Client: The target is a DUF4160 domain-containing protein from Desulfovibrionaceae: MGTIKRFGKVRLAVFGGEHGRAHFHLAGPGFQCSLDLETLEMLASDAPPAVLRQVREWARANHDVIMAAWEEWNE

The starting nanobody, numbered sequentially along its chain, is: QVQLVESGGGVVQPGRSLRLSCAASGSTSGVLVMGWYRQAPGKQRELVASISIKNGRTNYADSVKGRFTISRDNSKNTMYLQMNSLKPEDTAVYYCYAFSRILVSANNREFYYYWGQGTQVTVSS

Folding the sequences together gives this model.
């Protein structure tokens, strides 16, 4: 697991050995989920709406570093 | 740790050009992305341009596409931002950054941002 950004107690990370489309994971108090990197749509589980809004805004602006981390771990 | 030193900022008239440089030193083998953010007074810091170290993939903010070009020297560890056709809205402090892996263990890595001190670019008539 490679942590890219923290939003308070919420972590945005990429995992190694993953298959399929580039995606990232969120983990916070009482929740875990994953989002597609290109569409930012939730692939699994759920997260608080305010967290998703904040994360999606950041991920849109920082697609390059999330993609670079994905490539480091999964290529 | 990575140290970043920017240079090339200044005051210029609209329509002119500037070239910013960012020299990286220290533990640079883990650097994955280098690039530039800018922050104008009263605004949030915004991404301007970035370049992937591994494959050269570049990314630009829409407001600078076609006017700004990010590049790296063949000797690596130095990055440039060529800023052409400058406009008053390009006025900001420009910060070089590096996004780097930090190995914590064989199965756990952290990523970290390194920032330069910033260089002022002012475009006024």
């Amino acid at each position: 697991m490679g942590t890219i950004k923290r939003f308070g107690k919420v972590r945005l990370a990429v995992f190694g050995g993953e298959h399929g489309r580039a995606h990232f994971h969120l983990a916070g108090p009482g929740f875990q989920c994953s989002l597609d990197l290109e569409t930012l749509e939730m692939l699994a589980s759920d997260a608080p709406p305010a967290v998703l809004r904040q994360v999606r805004e950041w991920a849109r602006a920082n697609h390059d570093v999330i993609m670079a981390a994905w490539e480091e771990w999964n290529e | 740790q990575v140290q970043l030193v920017e240079s090339g900022g200044g005051v210029v008239q609209p329509g002119r050009s500037l070239r910013l440089s960012c020299a990286a030193s220290g533990s640079t083998s883990g650097v994955l992305v280098m690039g530039w953010y800018r922050q104008a007074p009263g605004k949030q810091r915004e991404l301007v341009a970035s370049i992937s170290i591994k494959n050269g993939r570049t990314n630009y903010a829409d407001s600078v596409k076609g006017r700004f070009t990010i590049s790296r020297d063949n000797s690596k560890n130095t990055m440039y931002l060529q800023m052409n056709s400058l406009k008053p809205e390009d006025t900001a402090v420009y910060y070089c950054y590096a996004f780097s892996r930090i190995l914590v263990s064989a199965n756990n890595r952290e990523f970290y941002y390194y920032w330069g001190q910033g260089t002022q670019v002012t475009v006024s008539s």

Consultant: All structures and binding outcomes here are computed predictions, not measurements.

Client: Does V33Q, in the binder's CDR1, disrupt association with the target?

Consultant: Yes, predicted association is severely disrupted. V33 rests against target V65, and with glutamine the binder finds no reliable pose. Losing a hydrophobic contact may contribute, but the cause is uncertain.

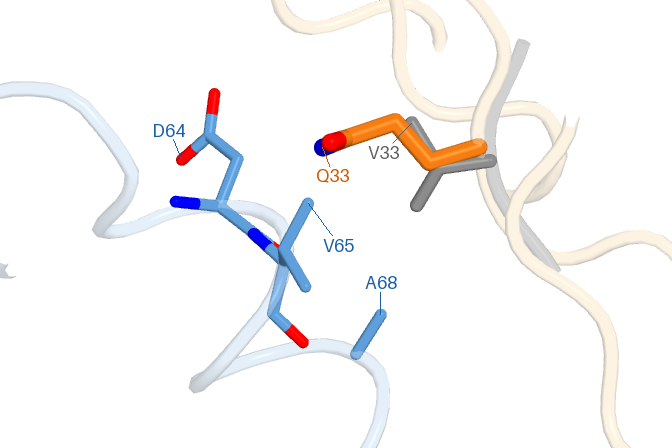
V33Q beside target D64, V65 and A68, with the old side chain gray, the new one orange and target residues blue. Each close-up shows one of several predicted models, with close polar atoms joined by dashes; the description keeps to bonds found in a majority of the models.

Client: True or false: S50N+F111D would cost the binder some binding.

Consultant: True, much of the predicted binding is lost. In CDR2, S50 hydrogen-bonds to target D64, while F111 in CDR3 nestles among target G2, I4, A69 and W73. This candidate has no convincing pose. A charge in that nonpolar patch is a plausible cause, though neither mutation is tested alone.

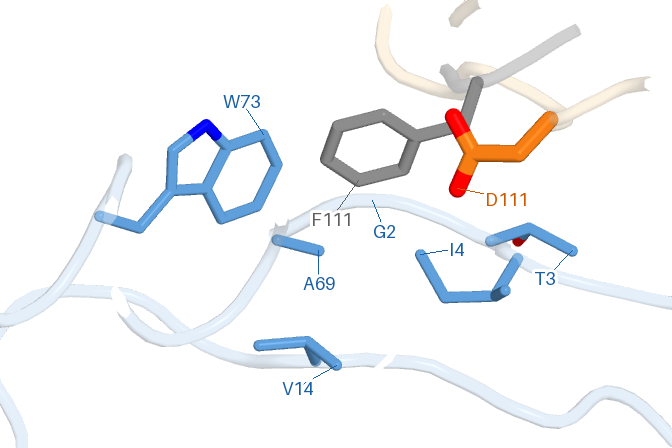
F111D with target G2, T3, I4, V14, A69 and W73.

Client: Explain briefly how R109W in CDR3 changes binding.

Consultant: It boosts modelled binding and becomes the running best. Tryptophan keeps arginine's contact with target W73 and adds a backbone hydrogen bond to target T3, perhaps by settling the loop along that strand. Binder K54 and N55 gain hydrogen bonds to target E71, and binder Y113 to target N62, although binder F99 and R101 lose some packing.

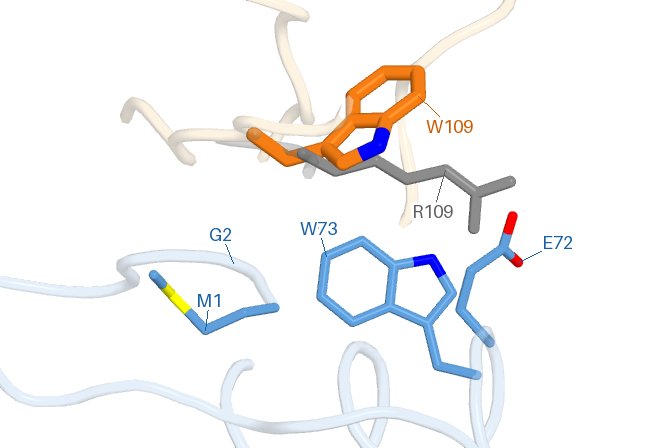
R109W with target M1, G2, E72 and W73.

Client: What is the expected outcome of V33Q on this running best?

Consultant: Binding is likely impaired. Glutamine keeps the contact with target V65 and hydrogen-bonds to the backbone of target D64. Binder R57 and N59 also engage that aspartate, but binder Y97 loses its bond to it. The contacts, mostly gains, do not readily explain the decline.

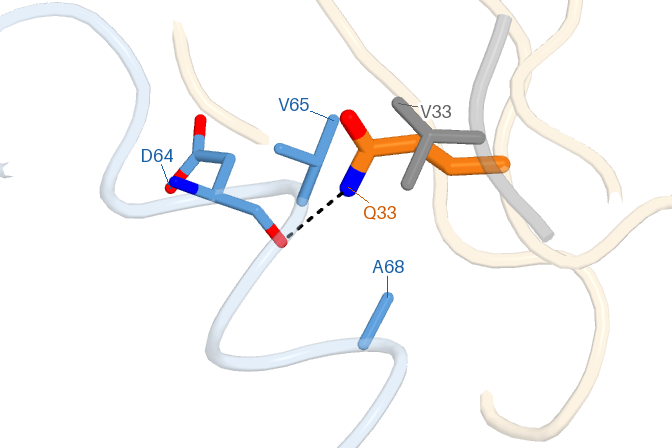
V33Q with target D64, V65 and A68.

Client: Describe the change in predicted affinity from Y113I in CDR3.

Consultant: Predicted affinity falls. Tyrosine hydrogen-bonds to target N62 and lies against target V65. Isoleucine, shorter and without a hydroxyl, holds neither contact here, which probably explains the loss.

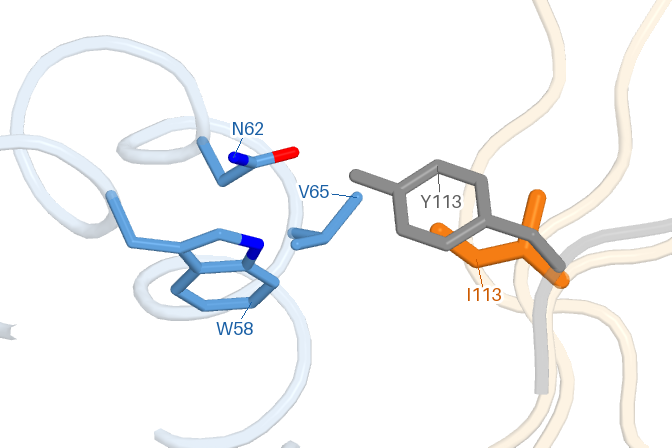
Y113I with target W58, N62 and V65.

Client: How does F111Y affect the thermodynamic favourability of binding?

Consultant: It goes up in the predictions, so F111Y joins R109W in the running best. The ring still sits against target G2, I4 and A69, and the backbone still pairs with target T3. Packing against target W73 gives way to a hydrogen bond, suggesting that this patch suits an aromatic ring with a polar tip.

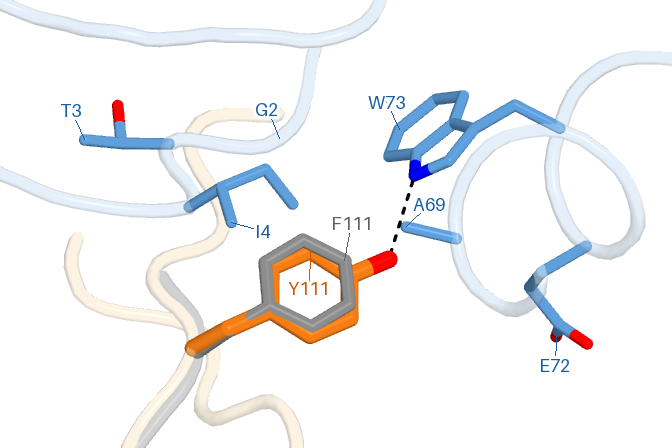
F111Y with target G2, T3, I4, A69, E72 and W73.

Client: Does F99Y+R101T+Y113G, all in CDR3, disrupt association?

Consultant: Yes, modelled association weakens. Y99 keeps the contact with target V65 and adds a hydrogen bond to the backbone of target I4. However, T101 gives up the salt bridge to target E72, and G113 loses target N62 and V65. Together, those losses seem to outweigh the gain.

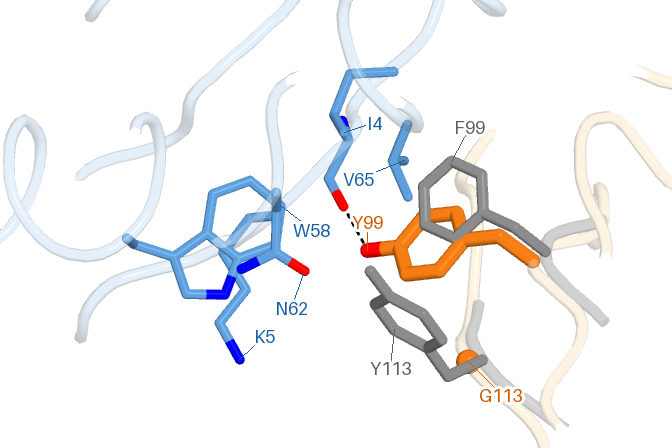
F99Y and Y113G with target I4, K5, W58, N62 and V65.

Client: True or false: V33F would cost some binding.

Consultant: True, the predicted loss is large, and no dependable pose emerges. Phenylalanine is hydrophobic like valine, but its ring may be too bulky for the space beside target V65.

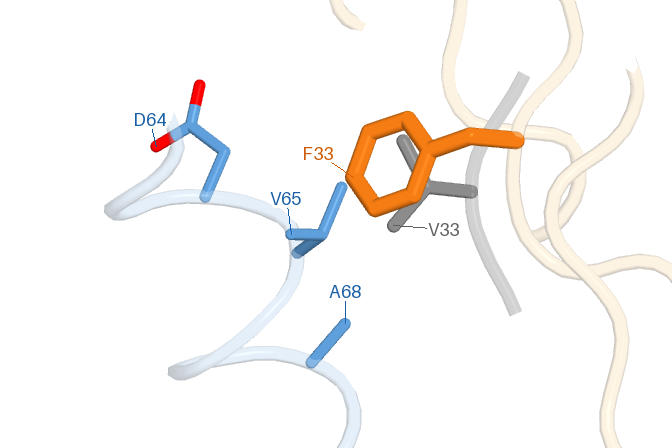
V33F with target D64, V65 and A68.

Client: How does Y97F+F99L+W109R change binding?

Consultant: It sharply erodes predicted binding. These CDR3 mutations remove the hydroxyl that bonds to target D64 and the rings that meet target V65 and W73. The candidate cannot be placed with confidence, and no single mutation can take the blame.

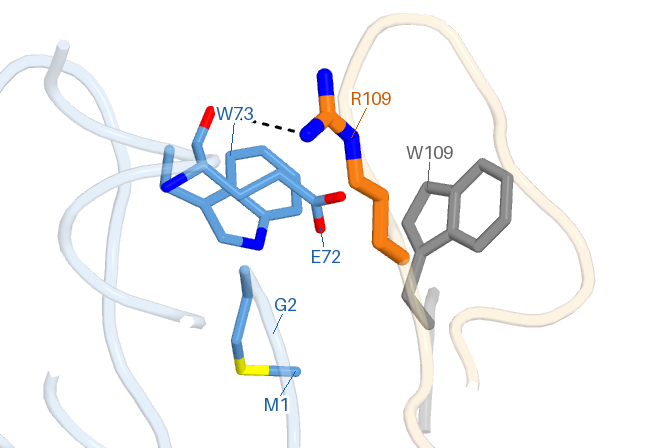
W109R with target M1, G2, E72 and W73.

Client: Report the expected outcome of R57W in CDR2 relative to the running best.

Consultant: Binding is likely comparable, so R57 stays. Arginine touches target M67 and forms a salt bridge with target E71. Tryptophan hydrogen-bonds to that glutamate and spreads across target D64, M67 and A68. Broader packing apparently offsets the lost charge pair.

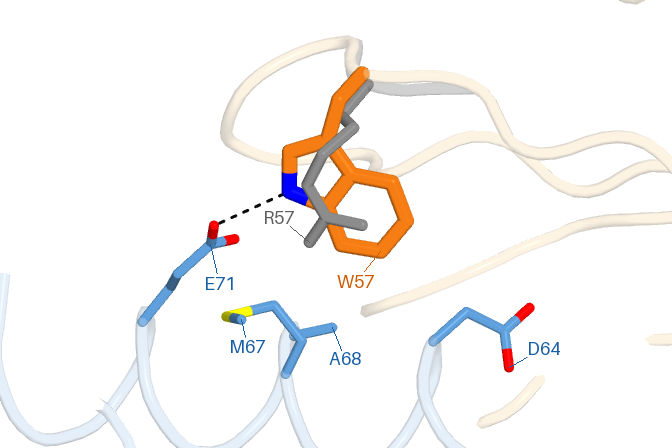
R57W with target D64, M67, A68 and E71.

Client: What happens to predicted affinity with Y97H+R101H+N107Y?

Consultant: Predicted affinity drops. H97 loses the hydrogen bond to target D64, and H101 touches target E72 and W73 without arginine's salt bridge. Farther along CDR3, Y107 gains a backbone bond to target M1, but binder W109 loses its own to target T3. The lost polar contacts may be responsible, though their effects cannot be separated.

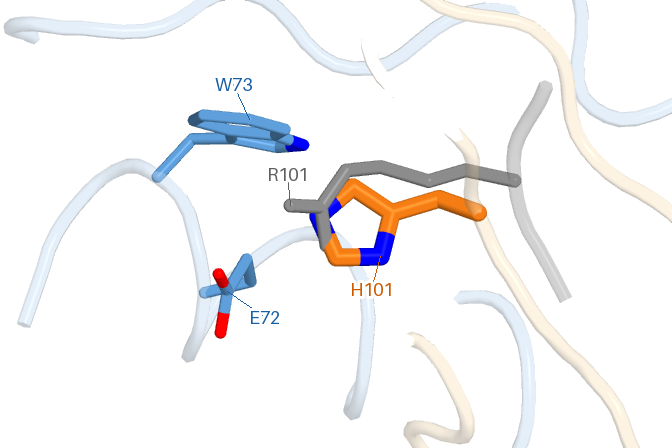
R101H with target E72 and W73.

Client: How is the favourability of binding affected by S52K in CDR2?

Consultant: It is essentially unaffected in the predictions, so S52 stays. Serine only grazes target A68 and E71, whereas lysine packs against the first and forms a salt bridge with the second. Binder N55 loses its hydrogen bond to that same glutamate, so one partner may simply replace another.

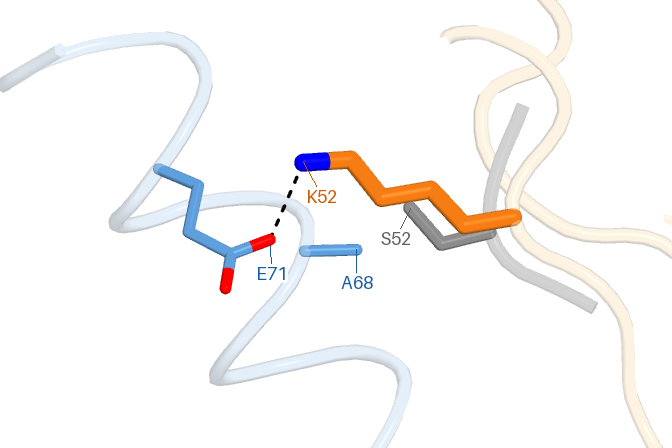
S52K with target A68 and E71.

Client: Does V33Q+W109R+Y113I disrupt association?

Consultant: No, predicted association is promoted, and this becomes the running best, with F111Y retained. Q33 trades target V65 for D64 and A68, hydrogen-bonding to the aspartate's backbone. The restored R109 keeps the backbone bonds to target M1 and T3 and the contact with W73, and adds a salt bridge to target E72. I113 loses the bond to target N62 but now holds onto V65. Binder framework residues Y37, Q44 and L47 gain contacts with target A61, E57 and D64, respectively.

V33Q and Y113I each hurt alone in earlier backgrounds. The binder may sit differently with this combination, but the credit belongs to the set.

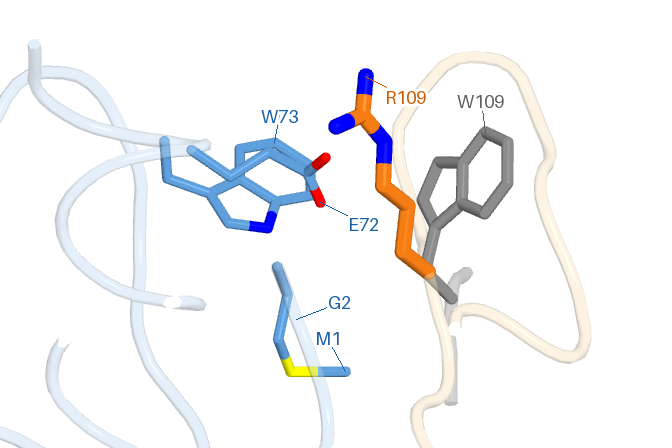
W109R with target M1, G2, E72 and W73.

Client: True or false: G30N+N107G would cost some binding.

Consultant: False; the candidate gains predicted binding, and both mutations are kept. Position 30 in CDR1 makes no lasting target contact before or after, and position 107 keeps its backbone bond to target M1. The contacts do not explain the gain, although glycine might ease a turn in CDR3.

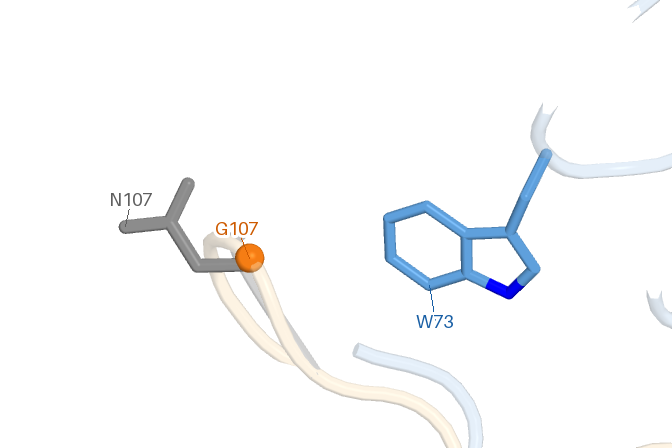
N107G with target W73.

Client: Explain briefly how E110S in CDR3 changes binding.

Consultant: It erodes computed binding. Glutamate forms a salt bridge with target R6, while the short, neutral serine merely brushes target T3. The missing charge pair is the likely cause.

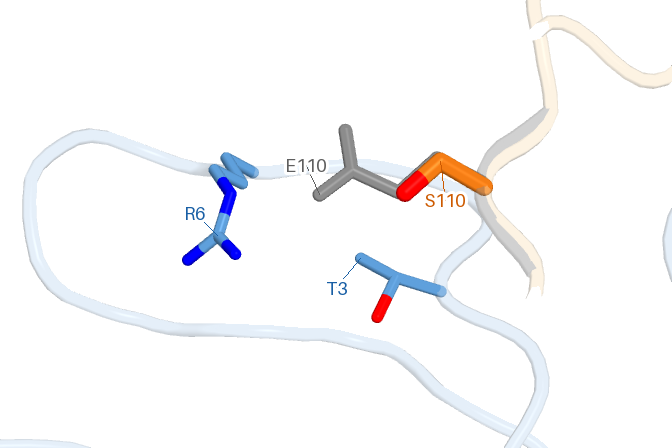
E110S with target T3 and R6.

Client: Report the expected outcome of L32K in CDR1.

Consultant: Binding is likely far weaker than in the running best. Leucine covers target A68. Lysine instead forms a salt bridge with target E72, and binder R109 loses its packing there. Another positive charge at an already paired glutamate seems a poor exchange for hydrophobic contact.

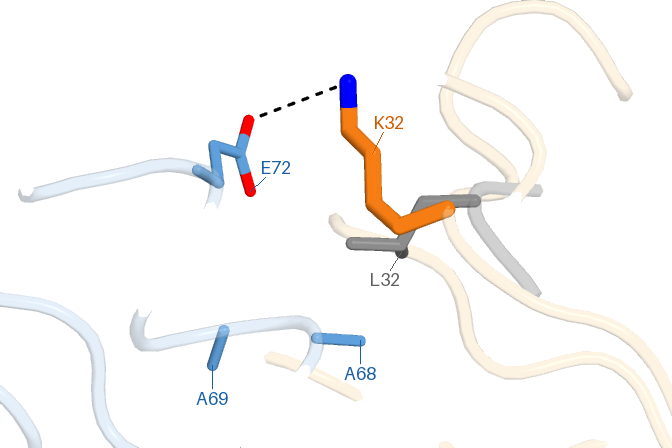
L32K with target A68, A69 and E72.

Client: Which design is best overall?

Consultant: The one carrying G30N+V33Q+N107G+F111Y+Y113I. It has a confidently modelled interface and is predicted to bind far better than the start: QVQLVESGGGVVQPGRSLRLSCAASGSTSNVLQMGWYRQAPGKQRELVASISIKNGRTNYADSVKGRFTISRDNSKNTMYLQMNSLKPEDTAVYYCYAFSRILVSAGNREYYIYWGQGTQVTVSS

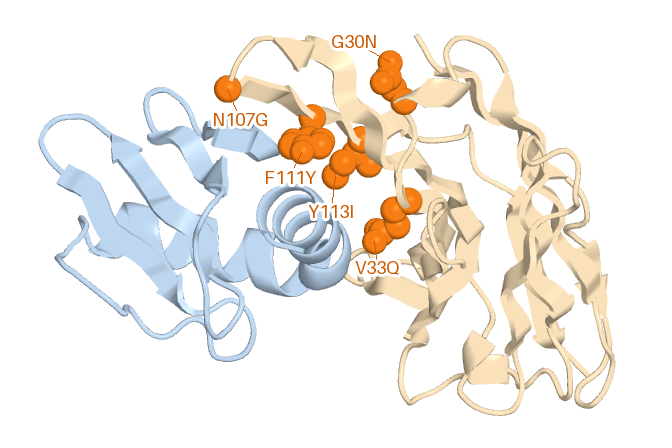
The whole final complex, with the target pale blue, the binder pale orange and side chains that differ from the start as orange spheres.

Client: What does this target want from a binder?

Consultant: The predictions favour a CDR3 that pairs with the target's first strand, using the backbone of binder G107, R109 and Y111 to reach target M1 and T3. Binder position 111 suits an aromatic ring, preferably tyrosine, which also hydrogen-bonds to target E72 and W73. The target's helical patch of V65, A68 and A69 favours hydrophobic cover from binder L32, F99 and I113.

Around that core, the predictions favour complementary charges: binder R101 and R109 for target E72, and binder E110 for target R6. Binder R57 pairs with target E71, though tryptophan does about as well. Binder Q33, S50 and N59 supply hydrogen bonds to target D64, and binder Y37 to target A61 and N62.

On the binder, they argue against lysine at 32, a bulky ring at 33 and losing the acid at 110. Less certainly, they disfavour aspartate at 111 and replacing R101. Extra contacts alone do not ensure a predicted gain, and Q33 and I113 are favoured only together, alongside R109 and Y111, so each mutation needs judging in the design that will carry it.